Student: How does a small helical binder grip a site that mixes small nonpolar side chains, tyrosine rings and a charged loop? The target is an N-acetyltransferase domain-containing protein.

Target: MYPITAEAPGSAESRALIAALDAYQSTLYPAESNHLVDLADIPEDEMIFMVIRHQGEAVGCGAVMLNADGSGEIKRVYIDARHRGQRLGETLMAALEAAARSRGCHTLQLETGIHQHAAVKLYERCGYTHTAPFAPYQPDPLSVFMRKRVSDTAAVL

Starting minibinder: ELESAFEVYARLQSMDLSSLEREFEEELRRAEEAETEQEFLVYLEAARLFAGRGYKLSGGRDAEGWERRLERAHEVEERAERRAEEEERR

Folding the sequences together gives this model.
Amino acid sequence: MYPITAEAPGSAESRALIAALDAYQSTLYPAESNHLVDLADIPEDEMIFMVIRHQGEAVGCGAVMLNADGSGEIKRVYIDARHRGQRLGETLMAALEAAARSRGCHTLQLETGIHQHAAVKLYERCGYTHTAPFAPYQPDPLSVFMRKRVSDTAAVL
Amino acid sequence: ELESAFEVYARLQSMDLSSLEREFEEELRRAEEAETEQEFLVYLEAARLFAGRGYKLSGGRDAEGWERRLERAHEVEERAERRAEEEERR
């Protein structure tokens, strides 16, 4: 059983989980990162942070930063390697999208490194498509930008 | 018994360069010899964490050596990607 719940990013456990994710990403890009935002500094009405657990242990997480224009940015998506291969990434993305939609979000966007092949494949399986950079990002040959419309589609489909 | 990313991360905080080098080589070897995809992914992730820490801690002293270790782990990851795609097509 892998429950997924919204949680505070500033707890000791959440900070440790985010730190492990940041350490992992630094192995692919050992250069400095100027875009790391402390999620605990973001007001809760502007951000969604969700954790996936197994037997009480946090084994994955993801965040959405909500913008006033109805868009959101997915950040910090991670699944512990011990638990991969069970479609947990897809389940987490669905939970993030549903939570974002309930908060009025119509479009989700993300930036990731071109070498994060597993992440890009996950996002493609979840219906994200490649797009031009979105604010505040500039074009970057080492970055992939993706988006998905997550609005209520009952009238369209 | 497979170690979590949190357990590896906690150990990183107290390790010196020689320990990081030793642990990287052991975990990469375990990844290359792994019998299951789960074991492979866990060992590979641990190896990358040790190499990433070693790169940062070296401060340029042996950065070329640590860059080669990161490259070796990347090559192993690419092989796993191809294997997963083959299994998906079956």

Tutor: It must cover nonpolar surface while finding partners for the polar groups it buries. Initially, binder Phe6, Tyr9, Arg48 and Leu49 lie along a target helix, Leu2, Ser4, Gln38 and Val42 meet the loop at target Arg82, and binder Glu45 hydrogen-bonds to target Tyr78. All structures and outcomes here are computed, with no binding measured. Each design is compared with the best so far, the working design.

Student: Is L2E/V8R/Q38E/R48Y a stronger or weaker binder than the start?

Tutor: Weaker, by prediction. Binder Leu2 and Gln38 had touched target Arg82, and Arg48 had rested on target Tyr24 and Thr27, while Val8 had no stable partner. The variant cannot be placed reliably, so no single mutation takes the blame.

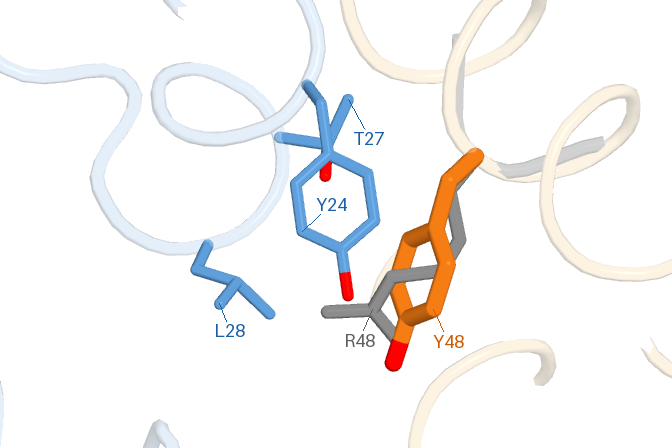
R48Y, overlaid on the earlier pose, is shown near target Tyr24, Thr27 and Leu28, with the old side chain gray, the new one orange and target residues blue. Dashes in these pictures mark polar contacts in a single prediction; the text follows the consensus of the predictions, so the two can differ.

Student: How does Q38L/R48Y compare in affinity?

Tutor: It is predicted to fall short, again without a dependable binding arrangement. Leucine cannot make binder Gln38's side-chain hydrogen bond to the backbone of target Arg82, which may matter, but R48Y could equally be responsible.

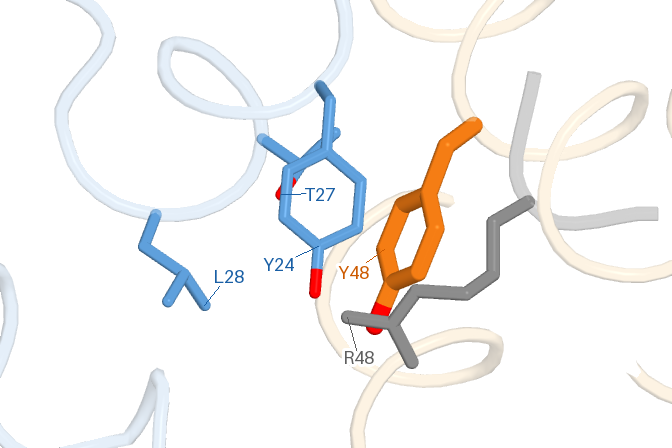
R48Y is shown with target Tyr24, Thr27 and Leu28.

Student: What's S4T/L41E likely to do to binding?

Tutor: Likely nothing, in the model. Binder Thr4 keeps serine's contact with target Arg82, and Glu41 rests on target Ala81 and Arg84, which leucine only grazed. The binder shifts, gaining contacts with target Tyr24 but losing others with Ala16, Ala19 and Arg82, perhaps an even trade. The start remains the working design.

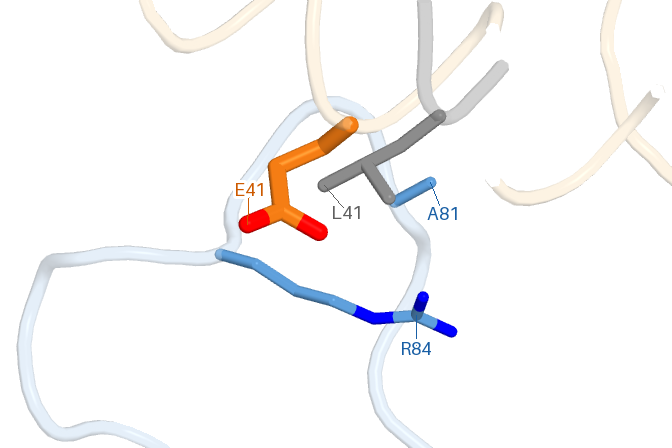
L41E is shown with target Ala81 and Arg84.

Student: Can I order A5V without worrying about losing binding?

Tutor: Yes, predicted binding holds steady. Binder Ala5 only skims the surface, whereas valine reaches target Tyr24 and Tyr78, and binder Glu45 gains a hydrogen bond to that Tyr24. The added contacts bring no clear benefit, so alanine stays.

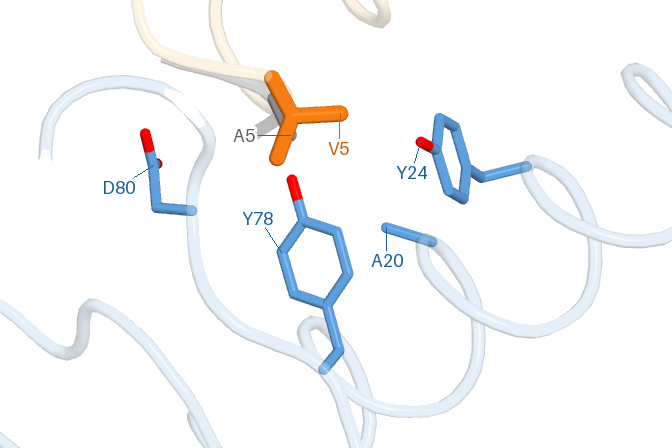
A5V is shown with target Ala20, Tyr24, Tyr78 and Asp80.

Student: Does S4G make a stronger or weaker binder?

Tutor: Weaker, the prediction says. Binder Ser4 had leaned on target Arg82, and the variant finds no convincing placement. Glycine removes that side chain and may loosen the binder's loop, at least in this sequence.

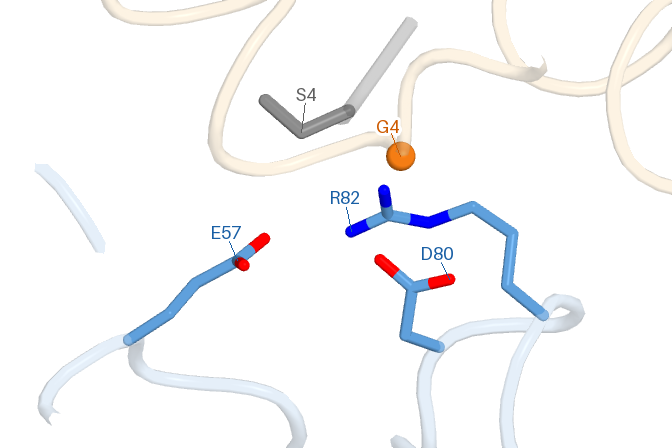
S4G is shown with target Glu57, Asp80 and Arg82.

Student: How does S4G/Y9F/S18A/L41E compare with the working design?

Tutor: It is predicted to outperform it, and takes its place. The binder shifts, and its Phe9 lies against target Ala20, Leu21, Tyr24 and Tyr78, where tyrosine had met Ala19 and Ala23. Losing the hydroxyl may suit this largely nonpolar patch. Binder Gly4 and Glu41 only brush the target, and position 18 still has no lasting contact. Credit cannot be assigned, but a mutation unfavorable alone, S4G, is tolerated in this company.

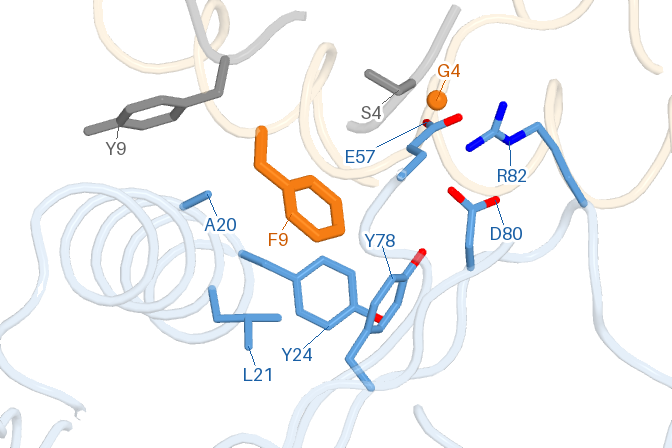
Y9F and S4G are shown with target Ala20, Leu21, Tyr24, Glu57, Tyr78, Asp80 and Arg82.

Student: What's F9Y/E81Q likely to do?

Tutor: Enhance predicted binding, so both mutations carry forward. Binder Tyr9 returns to target Ala19 and Ala23 while keeping Ala20, and binder Gln81 grazes target His117, where glutamate had no steady contact. Target Arg82 gains a backbone hydrogen bond from binder Leu2 and a salt bridge with binder Glu7, though binder Ala5 loses its backbone bond to target Asp80. The gain may come from that rearrangement, so it doesn't establish tyrosine as the better ring.

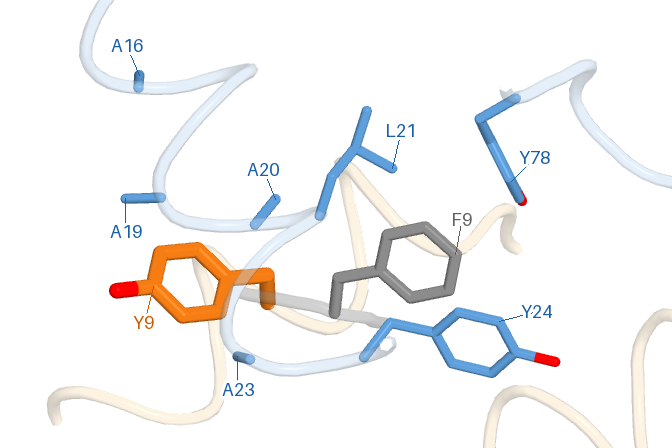
F9Y is shown with target Ala16, Ala19, Ala20, Leu21, Ala23, Tyr24 and Tyr78.

Student: Can I order E45N without risking binding?

Tutor: No, computed binding drops sharply. Binder Glu45 lies against target Tyr24, hydrogen-bonds to Tyr78 and forms a salt bridge with Arg84. Asparagine touches and hydrogen-bonds to Tyr24 but loses the other two partners, and binder Val42 leaves the target loop. This lone mutation suggests that glutamate's reach, charge or both matter.

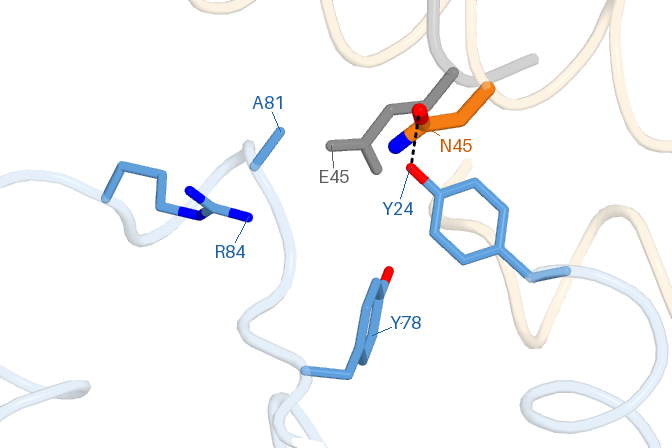
E45N is shown with target Tyr24, Tyr78, Ala81 and Arg84.

Student: Is A5P/L44I/R48Y/Q81A stronger or weaker?

Tutor: Much weaker, as modelled. Binder Arg48 had spanned target Tyr24, Thr27 and Leu28, while tyrosine scarcely reaches Thr27. Binder position 5 trades target Tyr78 for Asp80, and in the shifted complex binder Phe6 loses target Leu17 and Ala58. Binder Ile44 and Ala81 make no lasting contact. Proline may disturb the first helix, or a rigid ring may fit worse than flexible arginine.

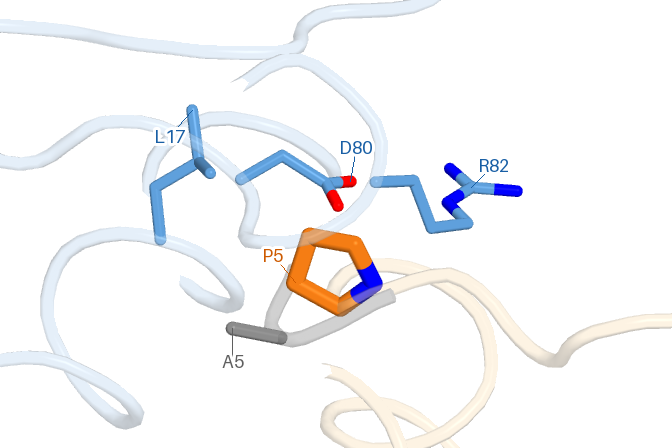
A5P is shown near target Leu17, Asp80 and Arg82, with the old binder overlaid on the new pose.

Student: How does E41W/L70K compare in affinity?

Tutor: It is predicted to bind better and becomes the working design. The contacts explain little: binder Trp41 gives up glutamate's salt bridge to target Arg84 and merely skims that residue and Ala81, while binder Lys70 loses leucine's contact with target Thr27. Binder Arg48 does gain a hydrogen bond to target Tyr24, which may help.

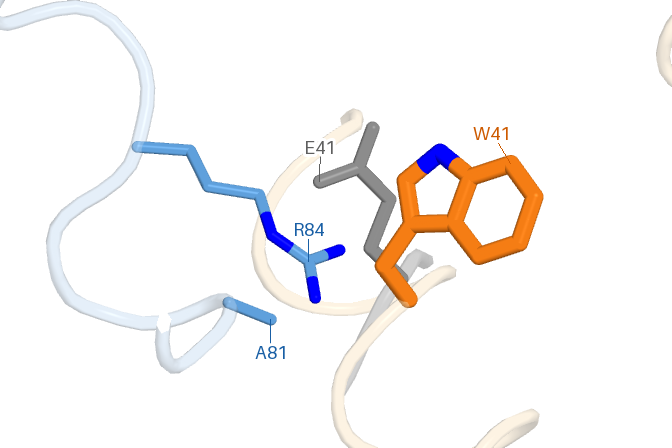
E41W is shown with target Ala81 and Arg84.

Student: What's G4W/R48Y likely to do to binding?

Tutor: Diminish it greatly, by prediction, leaving no trustworthy complex. Binder Gly4 had sat at the edge of target Asp80 and Arg82, where tryptophan may crowd the loop. R48Y also removes the arginine that bonds to target Tyr24, so either mutation could be at fault.

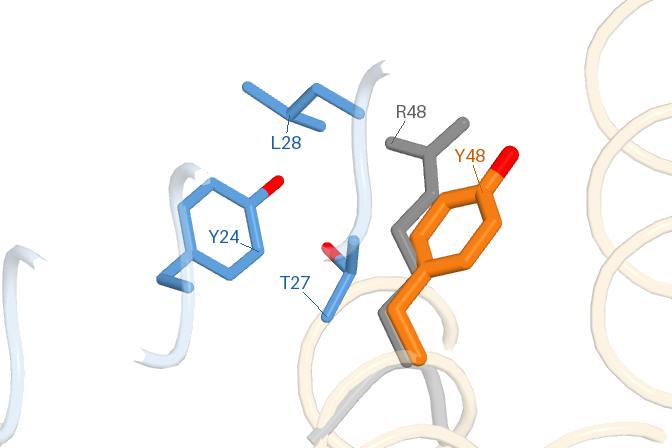
R48Y, overlaid on the earlier pose, is shown with target Tyr24, Thr27 and Leu28.

Student: Can I order E3A/A5G/Y9A/E45Q and expect to keep binding?

Tutor: No, a large loss is predicted, with no settled placement. Binder Glu3 only brushed target Arg82, but Ala5 touched target Tyr78 and Tyr9 covered the target helix's alanines. Trimming them removes packing surface, and neutral glutamine cannot keep binder Glu45's salt bridge. These costs may add up.

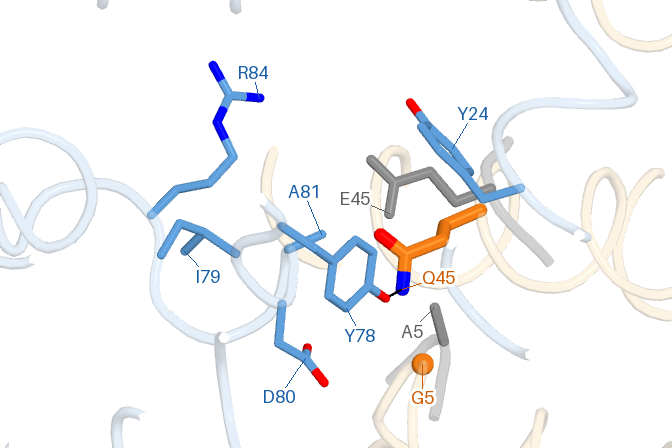
E45Q and A5G are shown with target Tyr24, Tyr78, Ile79, Asp80, Ala81 and Arg84.

Student: Is F6L/V42F/H74V/E77N stronger or weaker?

Tutor: Far weaker in the prediction, and its position is uncertain. Binder Phe6 had nestled among target Leu17, Ala20, Leu21, Ala58, Val59 and Tyr78, a space leucine may underfill. Phenylalanine may be too bulky where binder Val42 met target Ala81. Binder His74 and Glu77 had little or no contact to lose.

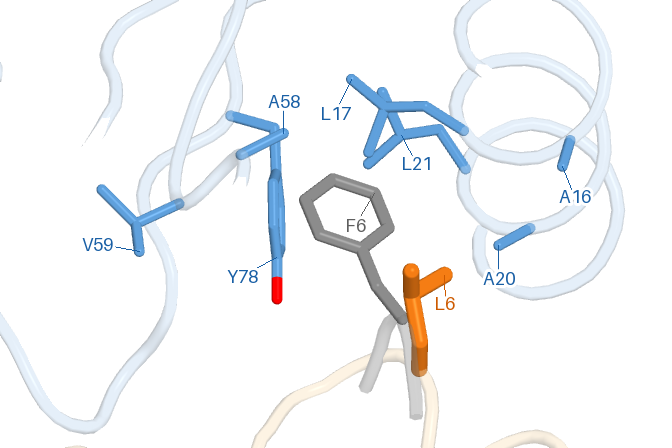
F6L is shown with target Ala16, Leu17, Ala20, Leu21, Ala58, Val59 and Tyr78.

Student: How does A10F compare with the working design?

Tutor: It comes out ahead in predicted affinity and is kept. Binder Ala10 had no stable contact, whereas phenylalanine reaches target Ala16, although binder Phe6 loses target Val59. The ring probably covers nonpolar surface that a methyl group cannot reach.

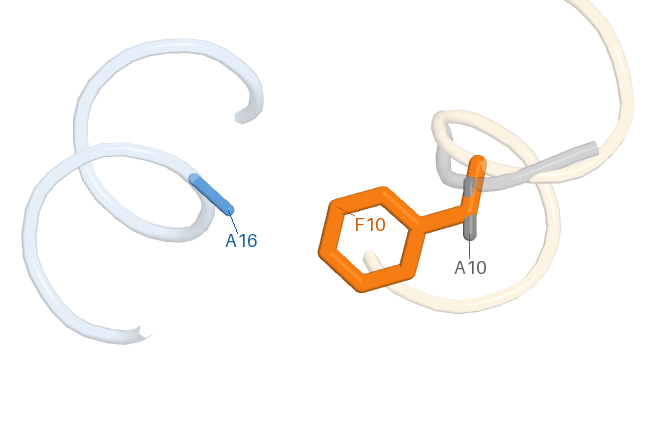
A10F is shown with target Ala16.

Student: What's L2F/V42L likely to do?

Tutor: Cut predicted binding severely, with no reliable fit. Binder Leu2 had lain against target Arg82 and bonded to it through the backbone, while binder Val42 touched target Ala81. Both replacements are larger, so crowding at this loop is plausible.

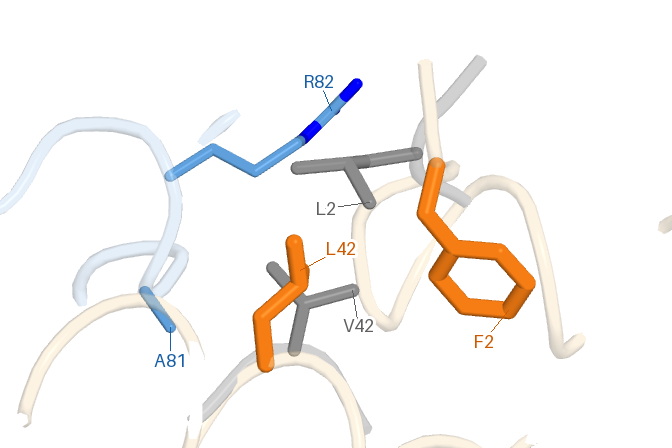
V42L and L2F are shown with target Ala81 and Arg82.

Student: Which design is best overall?

Tutor: The one carrying S4G/A10F/S18A/L41W/L70K/E81Q. It is predicted to bind far better than the start, with a confidently modelled interface.

Final sequence: ELEGAFEVYFRLQSMDLASLEREFEEELRRAEEAETEQEFWVYLEAARLFAGRGYKLSGGRDAEGWERRKERAHEVEERAQRRAEEEERR

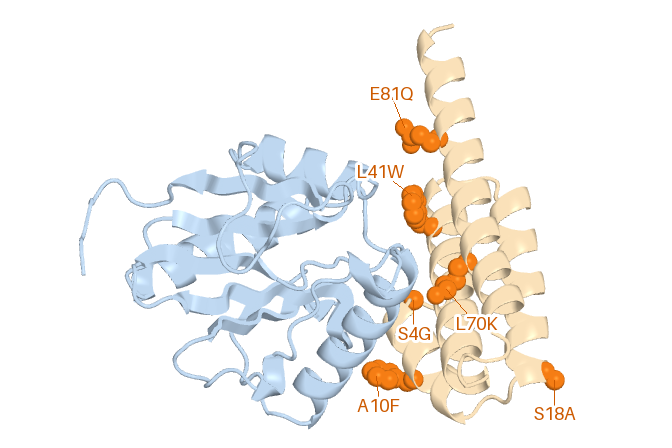
The final complex is shown with the target pale blue, the binder pale orange and side chains that differ from the start as orange spheres.

Student: What does this target want from a binder?

Tutor: The predictions favor aromatic side chains on the binder's first helix: Phe6 among target Leu17, Leu21 and Tyr78, with Tyr9 and Phe10 over the target helix's alanines. On the binder's third helix, they favor a long acidic residue, Glu45, joining target Tyr78 and Arg84, with Arg48 and Leu49 against target Tyr24. Target Arg82 is held by binder Leu2, acidic Glu7 and hydrogen-bonding Gln38, while compact Ala5 and Val42 meet target Tyr78 and Ala81 respectively.

The cleanest evidence supports binder Glu45 and Phe10, and argues against a short neutral residue at 45. Designs with tyrosine at binder position 48, smaller residues at 6 or 9, or bulky replacements at 2, 4 or 42 also fare worse, though those warnings come only from combined mutations.